Target, a transcriptional regulatory protein from Hyphomicrobiales: MTEVLFVEVLRSWIASLSPGQGGWLGAISDPHIGPALKLIHENPELPWTLSDLGQRVGLGRSVFSARFTKLVGQSMHRYVIERRMAEAAFLLETSDEPIARIASKVGYETAAAFSKLFHRHHGVSPGRYRISRRSDSGERQGDFQGAAVAD

Starting design, a 71-residue minibinder: MTTLEEFRALNEHIKKAQSLAQATFTEPAFYLLLHEYDKANPGHIEPEIAREYRIFRKVAREKKEKFKAQQ

Co-folded model of the target and the binder:
């Protein structure tokens, strides 16, 4: 009941703040996609598949895939990659952990696989990303590159 | 209410989370709002919104680590 109340307070409050606000509220409130998003955010490093998430939330693979993309605005696989890259960027900015350890923490078997995806997503290698964020005294007006997740 | 006020409010909401489930319910809301913001503002993020994003990521991570350690 406390969890239901917490969720209802968030829903009511957001609706009152932005009347006519669009599909993202529909995604988190959807009885199937909302729980799927929660599962992804609990453990973004897990090798989620459409079949696994669909089963967990009571949808077939094809129906889950279509509904997720419609409500979230991107595929489940792209969503997971973006969450992993955002977490990796945070770890690069805030820790001295080796690249290989960060790769493992966000769900990649090798530093090479991780670094290739990170470079594709952020435009620079993880090592160069870390140096750039440290050279800017840690905080230059905002963490815009961390927000690259929106691509 | 402005978009910045929405981000700040989601930060206040995640700070109140008392379980892994509550934290991971709030997280998607923030990222989906950010996705909508980025669509409306390609290539730009206001410094105040970038600050809220940094705060949110730190708080959400701390909450999730705390609650996972309690399991």
């Amino acid at each position: 009941m406390t969890e239901v109340l917490f969720v209802e307070v968030l829903r009511s409050w957001i609706a009152s703040l932005s009347p006519g606000q669009g599909g993202w509220l529909g995604a988190i409130s959807d009885p199937h996609i909302g729980p799927a998003l929660k599962l992804i955010h609990e453990n973004p490093e897990l090798p989620w598949t459409l079949s696994d998430l669909g089963q967990r939330v009571g949808l077939g693979r094809s129906v889950f895939s279509a509904r997720f993309t419609k409500l979230v605005g991107q595929s489940m696989h792209r969503y997971v990659i973006e969450r992993r890259m955002a977490e990796a960027a945070f770890l690069l900015e805030t820790s001295d952990e080796p690249i290989a350890r960060i790769a493992s923490k966000v769900g990649y078997e090798t530093a090479a696989a991780f670094s290739k995806l990170f470079h594709r997503h952020h435009g620079v290698s993880p090592g160069r990303y870390r140096i750039s964020r440290r050279s800017d005294s840690g905080e230059r007006q905002g963490d815009f590159q961390g927000a690259a997740v929106a691509d | 209410m402005t978009t910045l006020e929405e981000f700040r409010a989601l930060n206040e909401h995640i700070k109140k989370a008392q379980s892994l489930a509550q934290a991971t319910f709030t997280e998607p809301a923030f990222y989906l709002l950010l996705h909508e913001y980025d669509k409306a503002n390609p290539g730009h993020i206001e410094p105040e919104i970038a600050r809220e994003y940094r705060i949110f990521r730190k708080v959400a991570r701390e909450k999730k680590e705390k609650f996972k350690a309690q399991q």

The site is mostly helical. Binder helix 1 lies against the target's Leu10 and Trp13. Helix 2 runs across a nonpolar patch around target Trp24 and a more polar stretch including Lys38, His41 and Glu42, while helix 3 reaches target Glu87, Phe90 and Leu91. Every structure and every effect on binding described here is a computational judgment, not a measurement.

Step 1. What does K16Y, in binder helix 1, do to the starting design?

Prediction: It binds far worse. Binder Lys16 only grazes target Phe6, and with tyrosine there the binder has no reliable placement on the target. Trading a flexible, charged chain for a ring is a big chemical change, but so faint a contact does not explain the loss. The starting design stays.

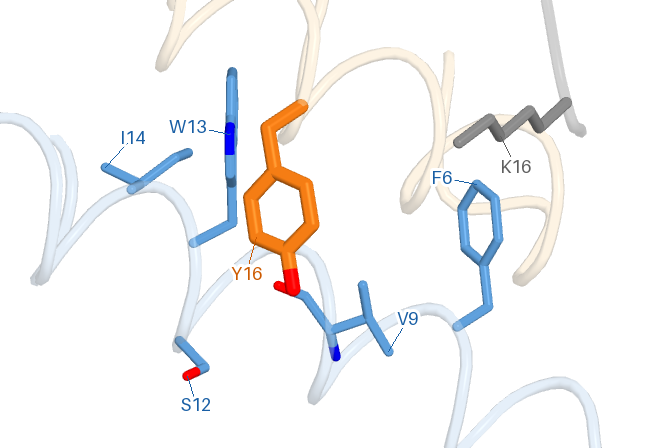
K16Y with target Phe6 and Trp13, showing the old side chain in gray, the new one in orange and target residues in blue. Only one of the repeated predictions is pictured each time, with dashes for its possible hydrogen bonds; the text goes by what most predictions agree on, which may be fewer bonds.

Step 2. How does the binder take Q22V in helix 2 together with R57M in helix 3?

Prediction: The pair strongly destabilizes the complex and is dropped. Binder Gln22 rests on target Glu3 and Phe6, while Arg57 lies against target Phe90 and forms a salt bridge with Asp143. Both replacements are nonpolar, and the binder docks differently, with Val22 on target Ala89 and Phe90 and Met57 on target Trp13. Losing the salt bridge may contribute, though the two effects cannot be separated.

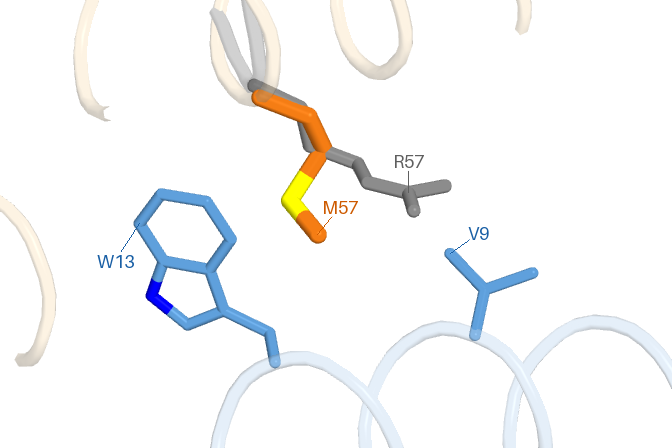
R57M with target Val9 and Trp13.

Step 3. What about A17M, in the loop after helix 1, with D38E in helix 2?

Prediction: Binding is much weaker. Binder Ala17 just brushes target Phe6, and Asp38 does the same to target Ala147. Both side chains grow longer, and no convincing bound arrangement emerges. These marginal contacts offer no explanation, and neither substitution is kept.

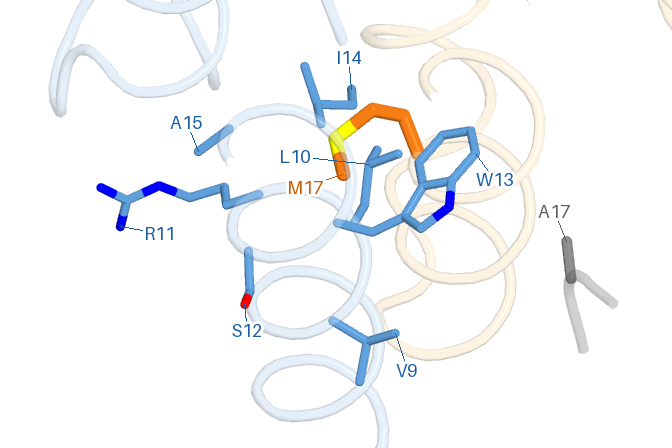
A17M with target Leu10, Trp13 and Ile14.

Step 4. And if D38E is paired with Y31Q, also in helix 2?

Prediction: This combination is highly unfavorable, leaving the binder's position uncertain. Binder Tyr31 sits against target His41 and Arg83, both good partners for an aromatic ring. Glutamine gives up that flat surface, a plausible cost, but D38E could share the blame. The starting design remains the best so far.

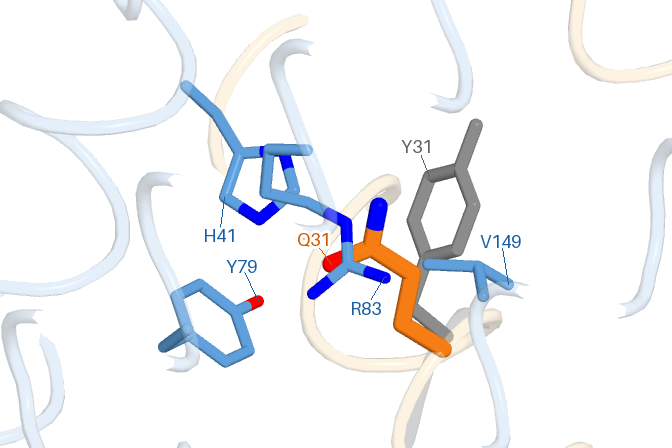
Y31Q with target His41, Tyr79 and Arg83.

Step 5. What happens with E36Y, further along helix 2?

Prediction: The variant binds far more weakly and is set aside. Binder Glu36 leans on target Trp24 and hydrogen-bonds to both its side chain and its backbone. Tyrosine probably cannot reproduce the carboxylate's bonding geometry, and the model no longer settles on a pose.

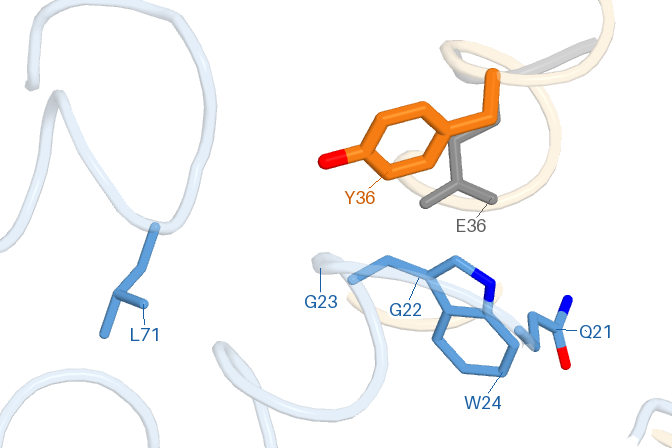
E36Y with target Gly23, Trp24 and Leu71.

Step 6. How do A9F in helix 1 and K64N in helix 3 fare together?

Prediction: They are very harmful, and no dependable complex is modelled. Binder Ala9 nestles against target Trp13, and Lys64 donates a hydrogen bond to the backbone of target His41. Phenylalanine might crowd the first contact, or asparagine might be too short for the second. Both are discarded.

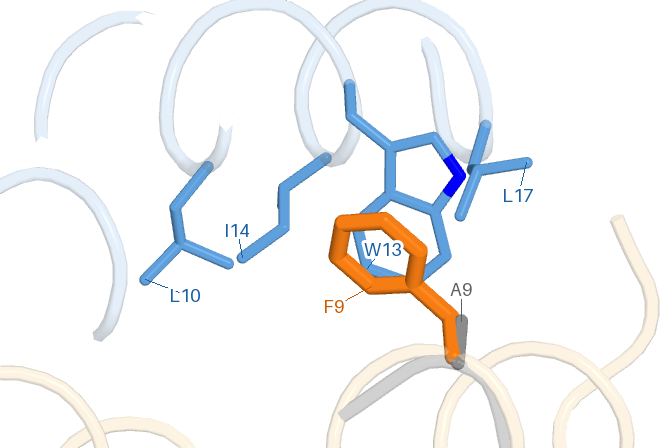
A9F with target Leu10, Trp13 and Leu17.

Step 7. What is the effect of A29L, in the middle of helix 2?

Prediction: It greatly destabilizes the complex. Binder Ala29 touches target Trp24, and with leucine the binder cannot be placed with confidence. Leucine suits a tryptophan chemically, so the likely problem is space: a methyl group fits where a branched chain may not. Alanine stays.

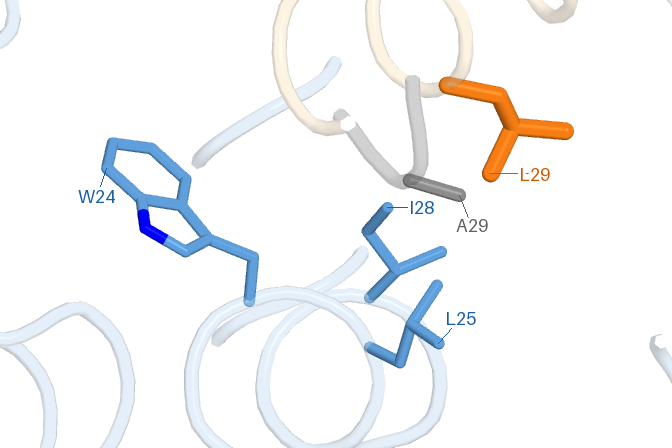
A29L with target Trp24, Leu25 and Ile28.

Step 8. What does P28A do, one position earlier in the same helix?

Prediction: The binder binds far better. Its Pro28 contacts target Leu37 and His41, whereas Ala28 keeps only His41. Helix 1 also rearranges its contacts. Binder Ala9 and Leu10 leave target Trp13, and Leu10 meets target Leu17. Binder His13 moves from target Leu10 to Trp13 and hydrogen-bonds to the backbone of Ser16.

Since position 28 itself loses a partner, the benefit probably comes from the backbone. Proline lacks the amide hydrogen that a helix uses for its internal bonds, while alanine is an excellent helix former and may let helix 2 seat better. P28A is carried forward in the new best design so far.

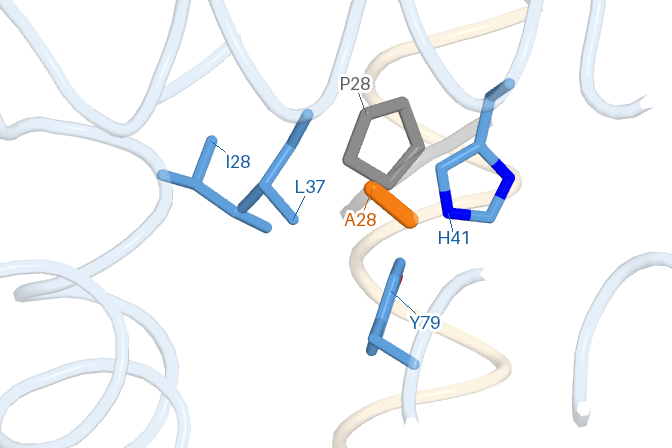
P28A with target Ile28, Leu37 and His41.

Step 9. On that background, what comes of H35V and E36W in helix 2?

Prediction: Binding is worse. Binder His35 skims the target loop around Gly73, and Val35 makes firmer contact with Gln74. Binder Glu36, which in this design simply rests on target Trp24, gives way to a tryptophan that does the same. Helix 1 gains some contacts but loses those of binder Leu10 with target Leu17 and binder His13 with target Ser16. The contacts single out no cause, and the pair is not kept.

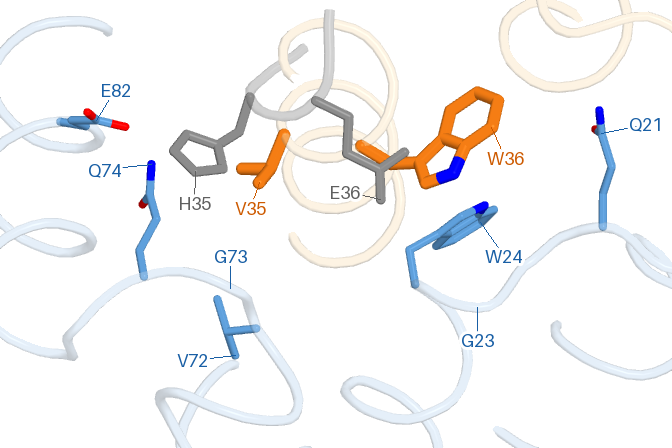
H35V and E36W with target Trp24, Val72 and Gln74.

Step 10. How does F25W, in helix 2, change things?

Prediction: It is unfavorable, so phenylalanine stays. Binder Phe25 lies among target Leu10, Ile14, Ile28, Gly34 and Lys38. Tryptophan leaves Leu10 and Ile14 and reaches target Glu3, Phe6, Val7 and Pro35. Meanwhile binder Gln22 and Thr26 lose hydrogen bonds to target Trp13, and binder Thr24 comes off target Lys38. The double ring seems to find its new partners at its neighbors' expense.

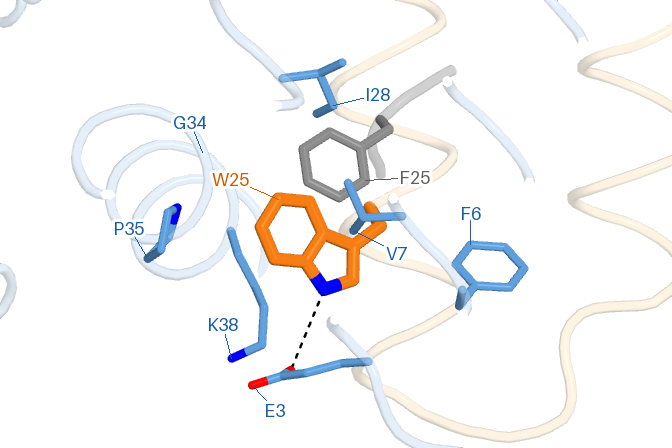
F25W with target Phe6, Val7, Ile28 and Lys38.

Step 11. What follows from K64H, in helix 3?

Prediction: The design binds much more weakly, with no trustworthy pose. Binder Lys64 hydrogen-bonds to the backbone of target His41. Histidine, like the asparagine tried earlier, is shorter and usually uncharged, which suggests that this bond needs lysine's reach and perhaps its charge. Lysine is retained.

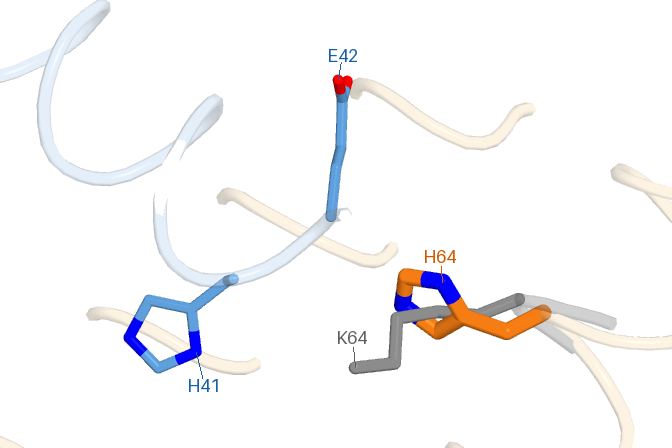
K64H with target His41 and Glu42.

Step 12. What about L10V in helix 1 alongside F25N in helix 2?

Prediction: Together they are severely harmful, and the docking becomes uncertain. Binder Leu10 touches target Leu17, and Phe25 covers the largely nonpolar surface around target Ile14 and Ile28. Both side chains shrink, and asparagine also puts a polar amide on that surface. Lost hydrophobic packing at either place could be responsible. Neither goes forward.

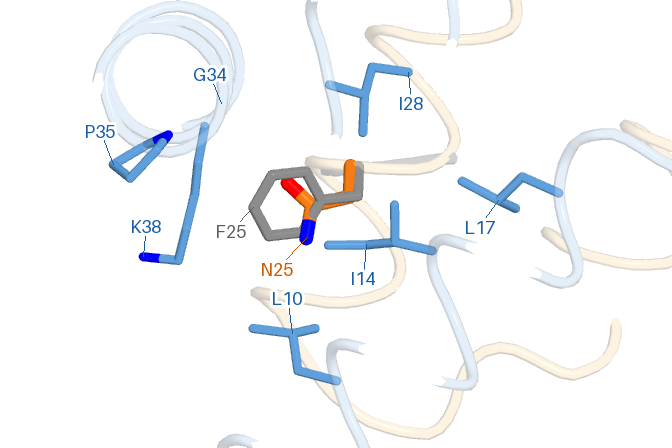
F25N with target Leu10, Ile14 and Ile28.

Step 13. How does the binder respond to T24A and F25Y, neighbors in helix 2?

Prediction: It binds more tightly. Binder Ala24 keeps threonine's partners, target Lys38, His41 and Glu42. Tyr25 still touches target Gly34 and Lys38 but exchanges Leu10, Ile14 and Ile28 for Glu3, Phe6 and Val7. Binder Glu6 gains a hydrogen bond to target Ser18, Ala21 meets target Glu3, and His13 returns to target Leu10, while the contacts with target Leu17 and Ser16 are lost.

Alanine may favor the helix, and tyrosine's hydroxyl may suit a partly polar edge. Tryptophan reached the same new partners without a predicted benefit, so those contacts alone are not the explanation. Neither substitution can take sole credit, and both join P28A in the best design so far.

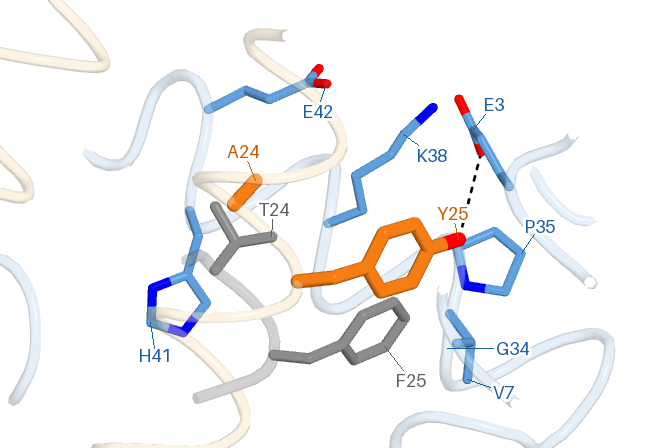
T24A and F25Y with target Glu3, Val7, Lys38 and His41.

Step 14. What do A24K in helix 2 and Y53N in helix 3 bring?

Prediction: Binding is far worse, and no clear pose remains. Binder Ala24 sits against target Lys38, His41 and Glu42, while Tyr53 hardly reaches target Ala86. A lysine could pair with Glu42, but it could also crowd the spot or repel Lys38. Losing the tyrosine may matter too. Both changes are dropped.

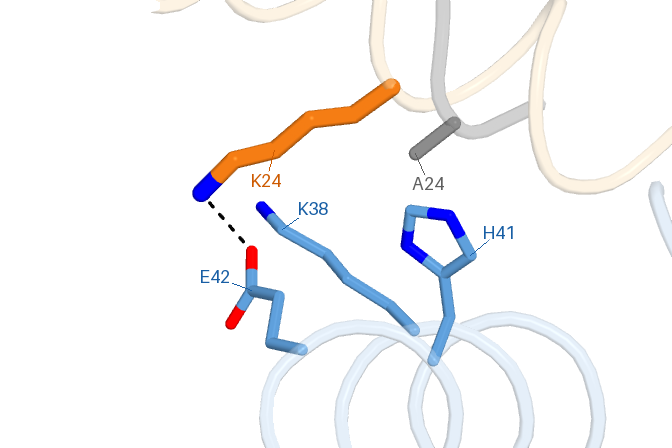
A24K with target Lys38, His41 and Glu42.

Step 15. What is the result of E6D in helix 1 with L32Y in helix 2?

Prediction: The complex is strongly destabilized, so the pair is passed over. The shorter Asp6 loses binder Glu6's hydrogen bond to target Ser18 and only grazes target Trp13. Binder Leu32 contacts target Trp24 and Val72, whereas Tyr32 meets Trp13 and Trp24. The binder slides, with its Ala24 leaving target Glu42 and its Leu33 leaving target Trp24. The larger ring may push it out of place, though E6D could contribute.

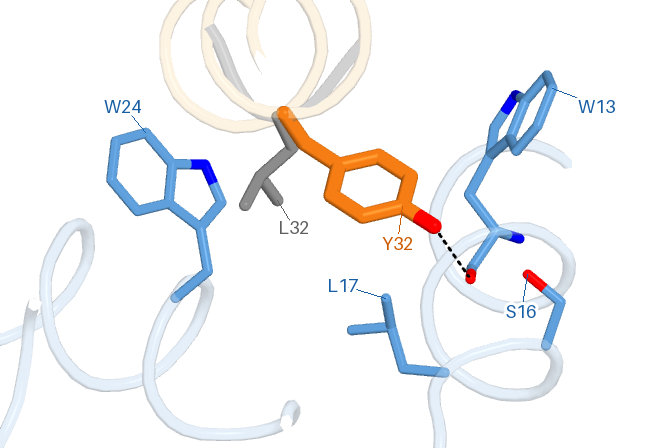
L32Y with target Trp13, Leu17 and Trp24.

Step 16. And what does L32S do on its own?

Prediction: It is very unfavorable. Binder Ser32 loses target Val72 and scarcely touches Trp24, and the binder adopts a different pose. With the previous step, this suggests that the spot suits a medium-sized nonpolar side chain. Leucine stays.

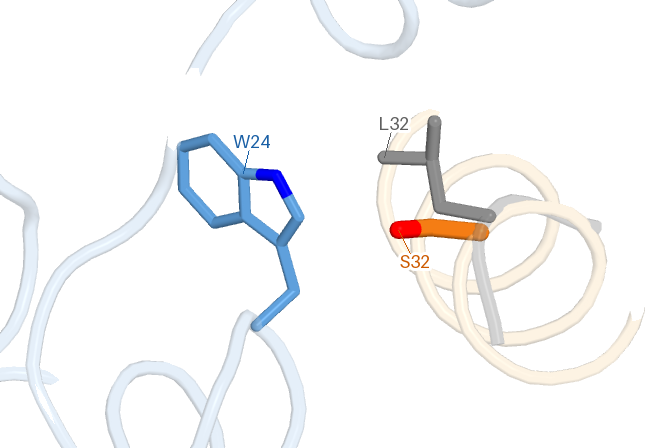
L32S with target Trp24.

Step 17. How do A21S in helix 2 and R57P in helix 3 work out?

Prediction: The variant binds much worse. Binder Ser21 turns alanine's contact with target Glu3 into a hydrogen bond. Binder Arg57, however, lies on target Phe90 and in this design forms a salt bridge with Glu93, while proline loses the bridge and nearly all of the Phe90 contact. A few contacts appear elsewhere, but binder Tyr31 leaves target His41 and Ala86, and binder Glu6 loses target Ser18. Proline within a helix is the likelier culprit, though it is not tested alone. Neither is kept.

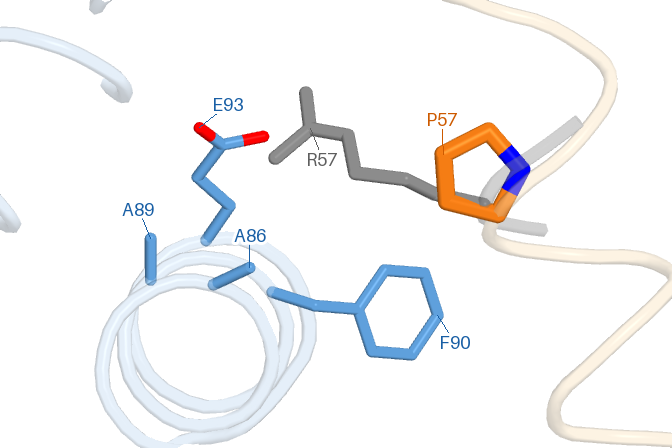
R57P with target Ala86, Phe90 and Glu93.

Step 18. What does Q22R do in helix 2?

Prediction: It is highly harmful and is not adopted. Binder Gln22 rests on target Phe6, and with arginine the model finds no secure placement. Arginine often sits well on aromatic rings, so this contact does not explain the result, although the added length or charge may fit poorly.

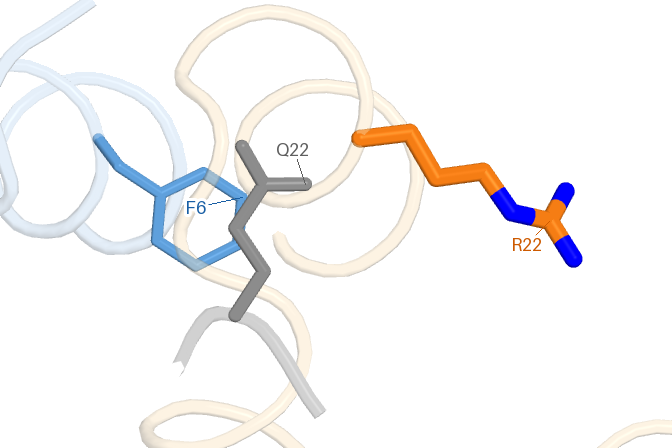
Q22R with target Phe6.

The best design overall comes from step 13. It carries T24A, F25Y and P28A, has a confidently modelled interface and is predicted to bind far better than the start.

Final design: MTTLEEFRALNEHIKKAQSLAQAAYTEAAFYLLLHEYDKANPGHIEPEIAREYRIFRKVAREKKEKFKAQQ

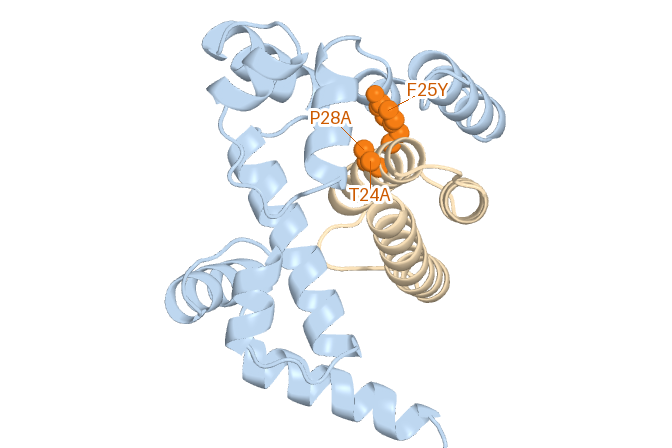
The final complex, with the target in pale blue, the binder in pale orange and the side chains that differ from the start as orange spheres.

For this target, the predictions favor a proline-free helix 2 with small side chains where it meets the surface closely: alanine at binder position 28 against target His41, and at 29 against target Trp24. Binder Leu32 and Leu33 add nonpolar cover for Trp24, and Tyr31 lies against target His41 and Arg83. At position 25 the predictions favor a single aromatic ring near target Gly34 and Lys38, with tyrosine beside Ala24 the best combination tried.

On helix 3, the predictions favor keeping long, positive side chains. Binder Arg57 and Arg61 lie on target Phe90 and pair with Glu93 and Glu87, and Lys64 reaches the backbone of target His41. The clearest things to avoid are extra bulk at binder position 29, a small polar residue at 32, tryptophan at 25, histidine at 64, arginine at 22 and tyrosine at 16 or 36. Adding a large side chain is no guarantee of better predicted binding here, and the biggest predicted gain comes from replacing a proline with alanine.